# Substitutions in a minibinder against a Flavobacteriaceae sigma factor sensor

The target was the sensor of an ECF-type sigma factor from a Flavobacteriaceae bacterium.

Target sequence: MKITTFKYYQYLVITLGLVFTLFGTAQEKRSFEERMERMKTIKRQYFNENISFTEKEKSAFWPVHDKHQEIIWGLHAREKKQLRKFRELGEQASEEDSSYFLDEMSKIEIERHQEKLRYFEELKTILPSSKILDQYKAEDDFKENLIKRYRRKDKARNP

Starting minibinder: SMPEKMIAVLEAIFEFFSSLDSDIGRMLRPTYESTHKRMKAVAKEAEENPEIDPSDTQATLMSLILEFLAELYLVIKELDRRRAAQ

A model of the two together, with the target as the first chain:
Amino acid sequence: MKITTFKYYQYLVITLGLVFTLFGTAQEKRSFEERMERMKTIKRQYFNENISFTEKEKSAFWPVHDKHQEIIWGLHAREKKQLRKFRELGEQASEEDSSYFLDEMSKIEIERHQEKLRYFEELKTILPSSKILDQYKAEDDFKENLIKRYRRKDKARNP
Amino acid sequence: SMPEKMIAVLEAIFEFFSSLDSDIGRMLRPTYESTHKRMKAVAKEAEENPEIDPSDTQATLMSLILEFLAELYLVIKELDRRRAAQ
Repeated sequence: MKITTFKYYQYLVITLGLVFTLFGTAQEKRSFEERMERMKTIKRQYFNENISFTEKEKSAFWPVHDKHQEIIWGLHAREKKQLRKFRELGEQASEEDSSYFLDEMSKIEIERHQEKLRYFEELKTILPSSKILDQYKAEDDFKENLIKRYRRKDKARNP
Repeated sequence: SMPEKMIAVLEAIFEFFSSLDSDIGRMLRPTYESTHKRMKAVAKEAEENPEIDPSDTQATLMSLILEFLAELYLVIKELDRRRAAQ
């Protein structure tokens, strides 16, 4: 059975075009922004329900926390980029490549630690110690409770 | 959600090329099943870890779709080679 393979290549090119059109950067950026804003909204609600912030503390805390999260997400993105680069080298990685990768990962870890200390010091200027501890606990609990809450809602809505 | 839509697109690509030529479907099926499983795992990890940057999830899923299309190209080329030898 002869079907010209030229048509298969045409369909492949069309498919590539459709994938690029459907998942282009504009659509990706909007979806990312929407999820980020939704996550921030849900987290704010959770913290307000579980930490007794005054209105003054709330107004001071959220800008500080949001900046911290952006920096941590940026460091995570850099870490993942380095992992992908090194994984792509595979067995072809030279000793110099491996040394560079380890140096970059060490640098990222130092920066992460420095940011955690900076954030802690900044929190000390706006919150009493008990509420600083409360927000660290709420952060840990939020991750656990949010994952469980979304799993149950997804199963109920999308059987 | 965007991960679910991307997985549906992979499914649609495989079904279309399989219906176009059953030899393509047969040769491509192991790659399809592997890619589909990997995409599901990436989507599940993103759902379970809300701190994961959604743009990273999207880039990973796009990379997997592009890998699949590269394998599809190789399958078409191999089929072309086999049929020309007949």

All structures and binding effects reported here came from computation rather than measurement.

## E51P

Binder Glu51, a loop residue, had no assignable contacts because the starting design, the first baseline, could not be placed reliably on the target. E51P was predicted to be roughly equivalent. Placement stayed uncertain with proline, and the baseline was kept.

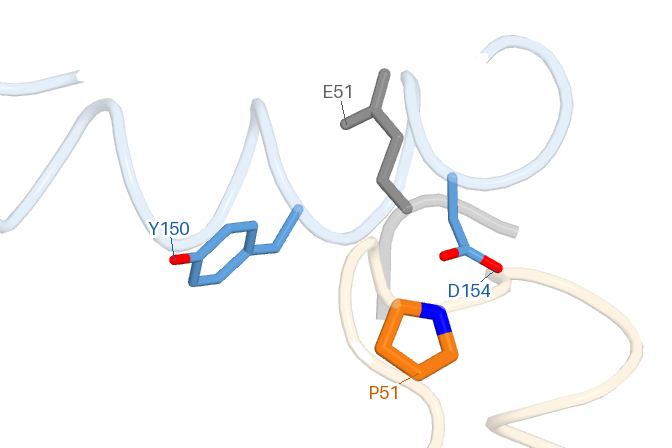
E51P near target Tyr150 and Asp154, with the old binder overlaid on the new pose (old side chain gray, new orange, target residues blue). Here and below, any dashes link polar atoms that lie close in one sampled model; the discussion ignores those that don't recur across predictions.

## K77G

Binder Lys77, in helix 3, likewise had no defined partner. With K77G, the complex was predicted to form more readily, and this variant became the baseline. The Gly77 backbone hydrogen-bonded to target Tyr9, suggesting that removing the long side chain let the helix approach closely.

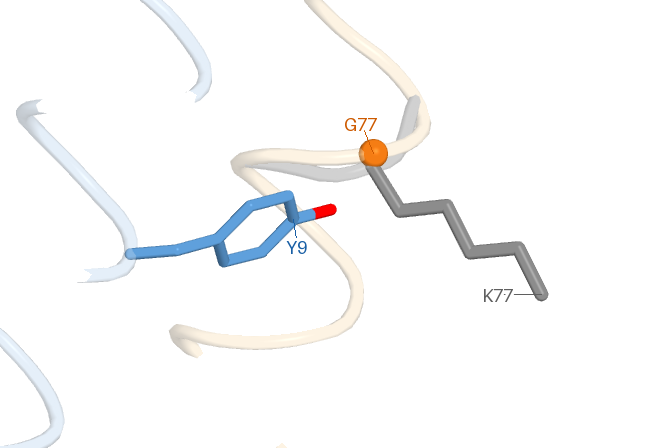
K77G beside target Tyr9.

## F17I, N49G and E51D

Binder Phe17, in helix 1, lay against target Tyr11 and Leu12, while loop residues Asn49 and Glu51 had no consistent partners. In the model, these substitutions left the binder far worse at binding, with no reliable placement. Losing the aromatic ring or loosening the loop with glycine could have contributed.

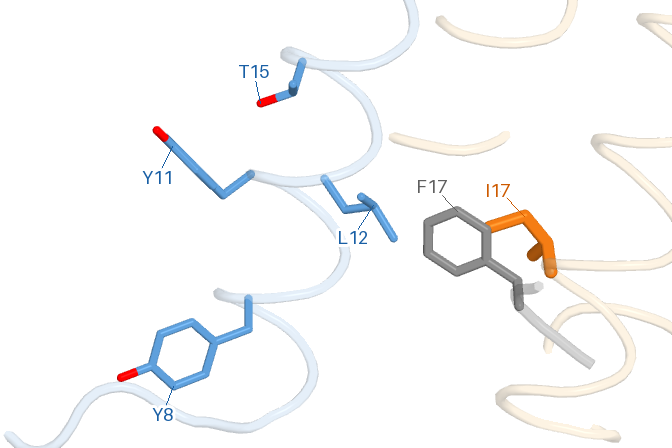
F17I with target Tyr8, Tyr11, Leu12 and Thr15.

## F17Y and S55R

Binder Phe17 contacted target Tyr11 and Leu12, and Ser55, in helix 3, grazed target Glu28. The variant was predicted to bind about as tightly as the baseline and was not kept. Tyr17 hydrogen-bonded to Thr15 and the backbone of Tyr11 and Leu12. Arg55 formed a salt bridge with Glu28 but approached target Arg84, whose like charge may have offset the gains.

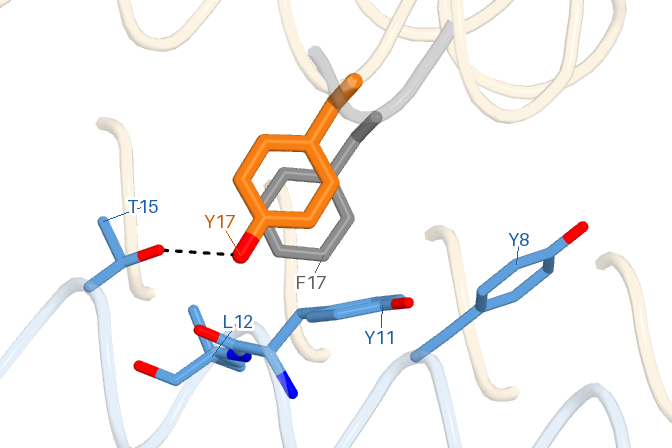
F17Y with target Tyr8, Tyr11, Leu12 and Thr15.

## H36R, T60S and G77K

Binder His36 (helix 2) and Thr60 (helix 3) had no lasting contacts, whereas Gly77 bonded to target Tyr9. Affinity was estimated to be lower than the baseline's, and the pose became uncertain. The return of Lys77 was the likeliest cause, given the earlier result there, although it was not isolated.

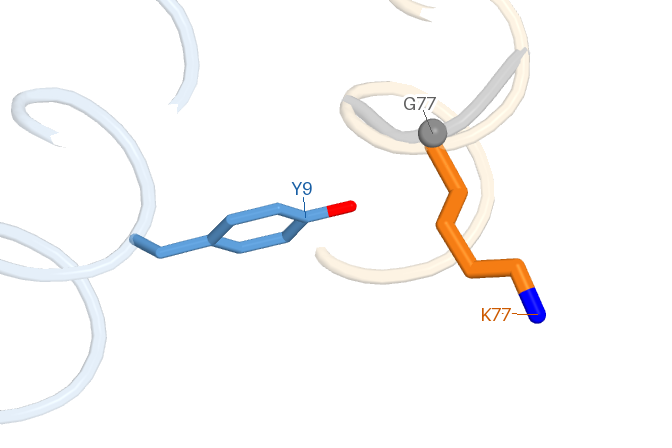
G77K beside target Tyr9, overlaid on the earlier pose.

## I65H

Binder Ile65, in helix 3, rested against target Val19. Relative to the baseline, I65H was predicted to be worse. The binder adopted a different pose, with His65 against target Phe20. A polar imidazole probably suited this hydrophobic stretch less well than isoleucine.

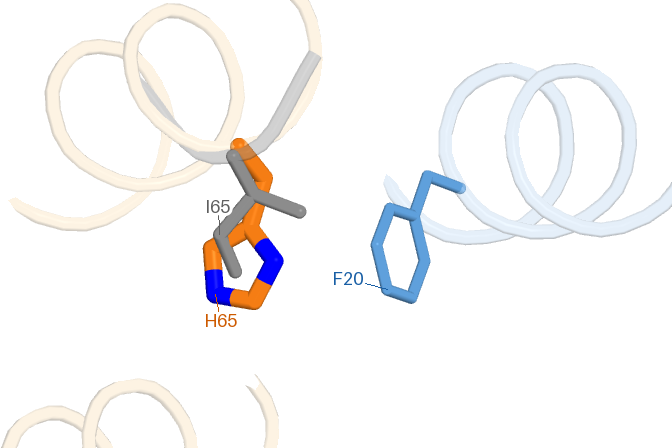
I65H beside target Phe20.

## K44D

Binder Lys44, in helix 2, made no persistent target contact. With K44D, the complex was predicted to form about as readily, and the baseline stood. Asp44 also lacked a partner, which may explain the indifference to charge reversal, although binder Gln58 gained a hydrogen bond to the backbone of target Phe23.

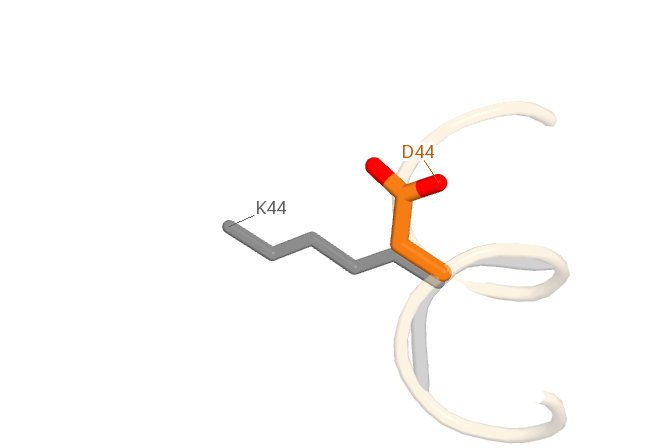
K44D, with no target residue near enough to be drawn.

## I24V

Binder Ile24, in helix 2, leaned on target Tyr8. In the model, I24V appeared to weaken binding, and the binder no longer had a dependable position. Valine is one carbon smaller and may have covered the tyrosine ring too poorly.

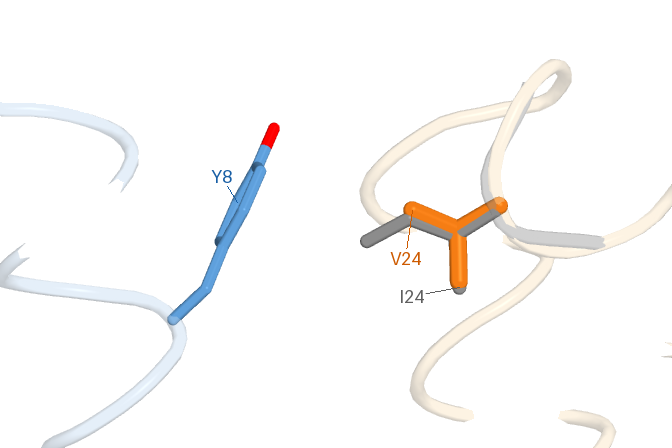
I24V beside target Tyr8, overlaid on the earlier pose.

## Y73W and G77H

In binder helix 3, Tyr73 contacted target Tyr9 and Leu12, and Gly77 hydrogen-bonded to Tyr9. The variant was predicted to bind more loosely than the baseline. Trp73 retained both partners, but His77 only brushed Tyr9, without the backbone bond. This again suggested little room at position 77, though the tryptophan could also have contributed.

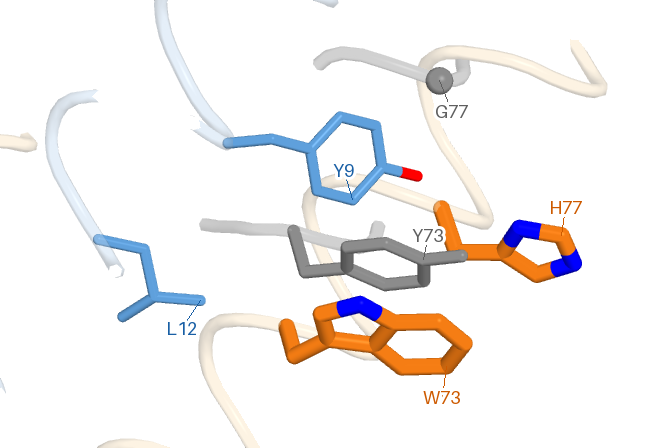
Y73W and G77H with target Tyr9 and Leu12.

## V9M, L20Y and E51Q

In binder helix 1, Val9 touched target Phe23, and Leu20 sat against Tyr8 and Tyr11; Glu51 had no regular partner. Estimated affinity fell far below the baseline's, and no trustworthy pose emerged. The larger methionine and tyrosine may have crowded the helix contact, but their effects were not separated.

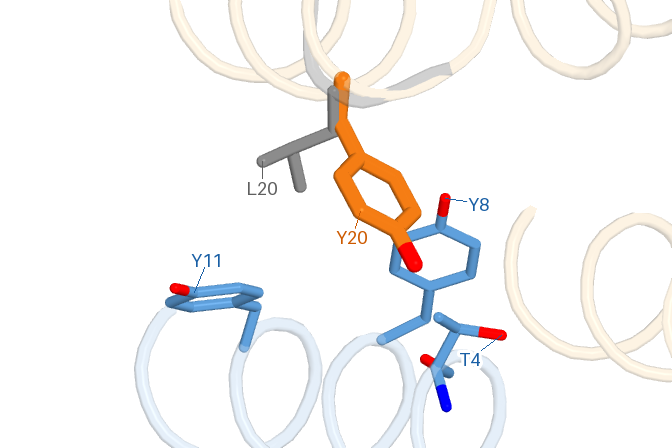
L20Y with target Thr4, Tyr8 and Tyr11, overlaid on the earlier pose.

## F17Y, K44D and N49I

Binder Phe17 lay against target Tyr11 and Leu12, while Lys44 and Asn49 were unengaged. This combination was predicted to be far better and became the baseline.

The pose shifted, bringing Ile49 against target Phe32, Met36 and Trp73. Salt bridges joined binder Asp44 to target Arg84 and binder Glu45 to target Arg35, and Tyr17 made the hydrogen bonds seen earlier. F17Y and K44D had each appeared in a neutral variant, so a new hydrophobic anchor at position 49 was a plausible explanation, but the three may have acted together.

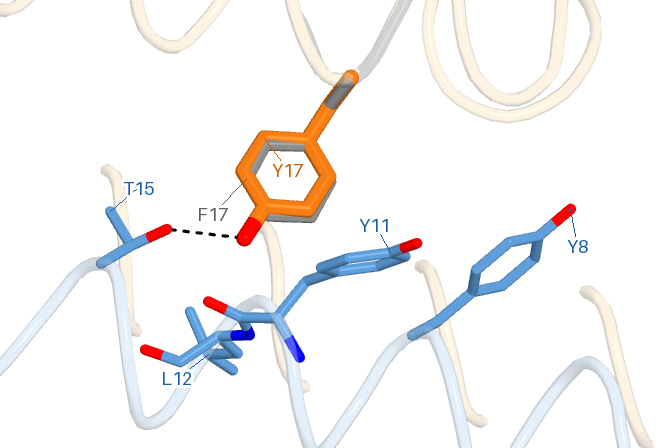
F17Y with target Tyr8, Tyr11, Leu12 and Thr15.

## T60S

Binder Thr60 now hydrogen-bonded to the backbone of target Arg30. With T60S, the complex was expected to form about as readily, so the baseline was unchanged. Ser60 kept that bond and added one to Arg35, while nonpolar contacts were gained and lost elsewhere. The threonine methyl group seemed dispensable.

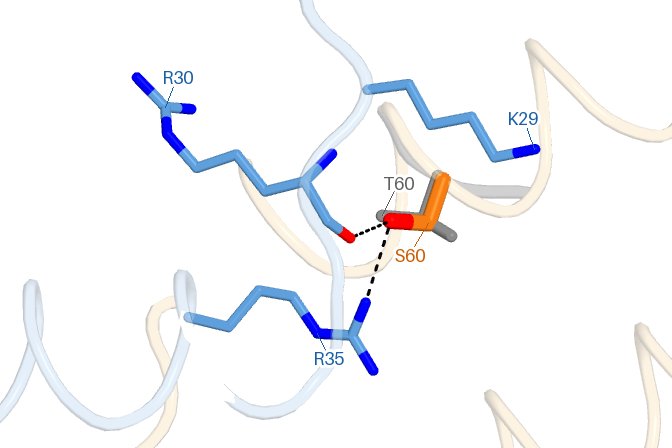
T60S with target Lys29, Arg30 and Arg35.

## F16M

Binder Phe16, in helix 1, rested on target Tyr11. In the model, F16M left the binder far poorer at binding. Met16 made only glancing contact with target Thr15, and neighboring Tyr17 lost its bonds to Thr15 and the Tyr11 backbone, gaining one to the Tyr8 backbone. The rigid ring probably both covered Tyr11 and helped position its neighbor.

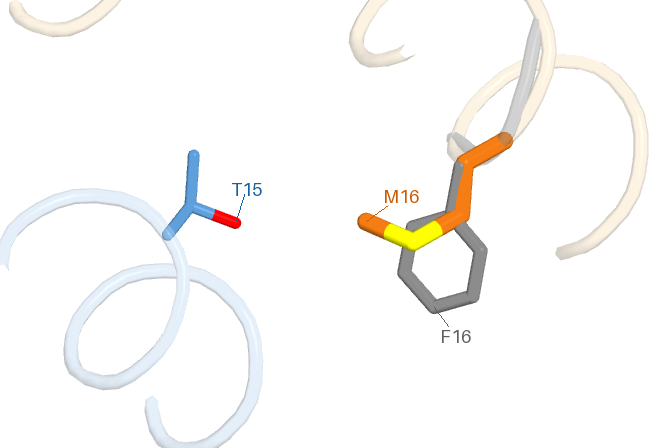
F16M beside target Thr15.

## I49Y and D80Y

Binder Ile49 contacted target Phe32, Met36 and Trp73, and Asp80, in helix 3, hydrogen-bonded to target Thr5. The variant was predicted to bind much more loosely than the baseline. In a shifted pose, Tyr49 merely grazed target Tyr150, and the Asp44 salt bridge was gone. Tyr80 touched Met1, Lys2 and Thr5 without the hydrogen bond. Either bulky ring could have displaced the binder.

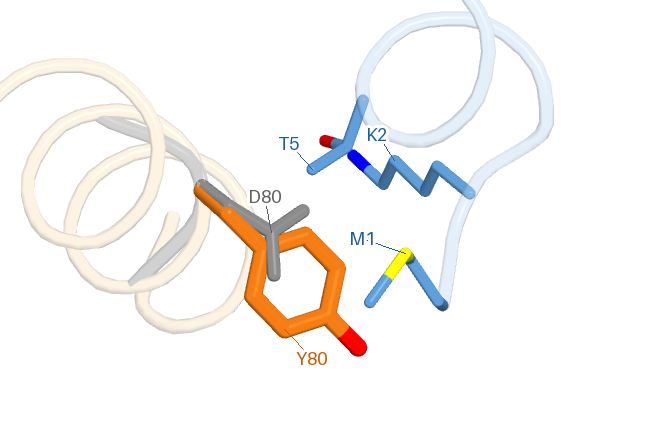
D80Y with target Met1, Lys2 and Thr5.

## E45D

Binder Glu45, in helix 2, lay against target Phe32 and paired with Arg35. The affinity of E45D was estimated to be far lower than the baseline's. Asp45 still touched Phe32 but lost the salt bridge, presumably because the shorter side chain could not reach the arginine.

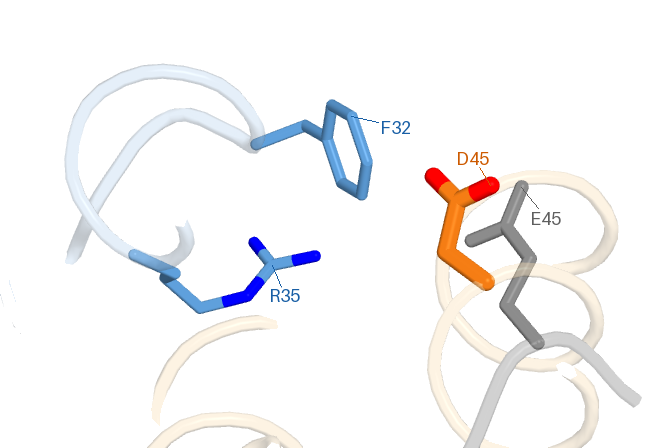
E45D with target Phe32 and Arg35.

## V42A, I49T and A84L

Binder Val42 (helix 2) and Ala84 (helix 3) lightly touched target Arg35 and Lys2, respectively, while Ile49 occupied the Phe32, Met36 and Trp73 patch. The combination was predicted to be far worse than the baseline. The pose shifted: Thr49 moved to target His76 and Lys80, Ala42 lost contact, Leu84 settled against Lys2, and the Asp44 salt bridge broke. Threonine may have been too small and polar for the patch, although it was not tested alone.

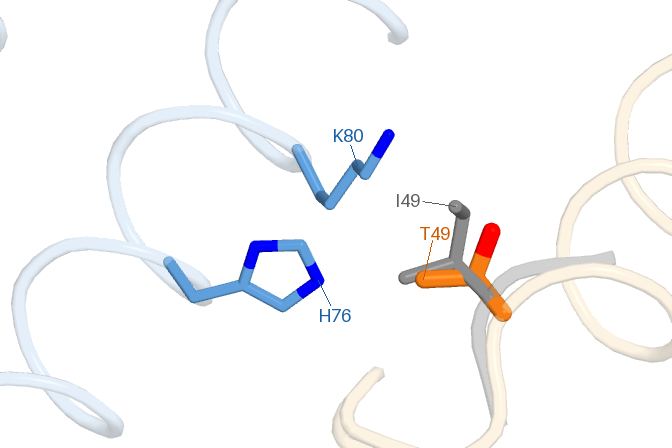
I49T with target His76 and Lys80.

## D53M and T60S

Binder loop residue Asp53 touched target Leu146 and formed a salt bridge with Arg149, and Thr60 bonded to the Arg30 backbone. With both substitutions, the complex was predicted to form more readily, and they were kept. Met53 contacted target Ile42 and Leu146, Ser60 bonded to Arg35, and binder Ala59 gained a backbone bond to target Glu28. Since T60S alone had been neutral, methionine's hydrophobic contacts probably outweighed the lost salt bridge, at least alongside Ser60.

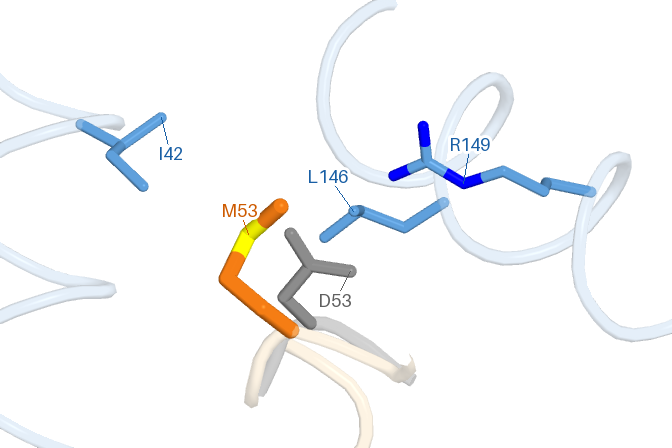
D53M with target Ile42, Leu146 and Arg149.

## Final design and target preferences

The last variant was the best overall. It carried F17Y, K44D, N49I, D53M, T60S and K77G, had a confidently modelled interface, and was predicted to bind far better than the starting design.

Final minibinder: SMPEKMIAVLEAIFEFYSSLDSDIGRMLRPTYESTHKRMKAVADEAEEIPEIMPSDTQASLMSLILEFLAELYLVIGELDRRRAAQ

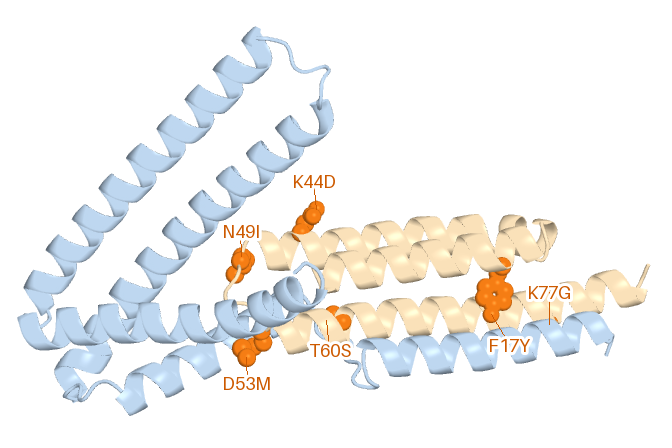
The final complex, with the target pale blue, the binder pale orange and side chains differing from the start as orange spheres.

Along the target's N-terminal helix, from Tyr8 to Phe23, the predictions favored a closely fitted, mostly hydrophobic binder surface. It comprised aromatic Phe16 and Tyr17, aliphatic Leu20, Ile24 and Ile65, and glycine at position 77, where the backbone met target Tyr9.

In the binder loop, they favored nonpolar side chains: Ile49 against target Phe32, Met36 and Trp73, and Met53 against Ile42 and Leu146. Nearby, acidic binder residues complemented the target's arginines, with Asp44 facing Arg84 and the full length of Glu45 apparently needed to reach Arg35. Binder position 60 accepted either serine or threonine.

The predictions disfavored shortening binder residues 24 or 45, replacing the ring at 16 with methionine, and placing histidine at 65. On evidence drawn partly or wholly from combined substitutions, they also argued against large side chains at 77 and against tyrosine or threonine at 49.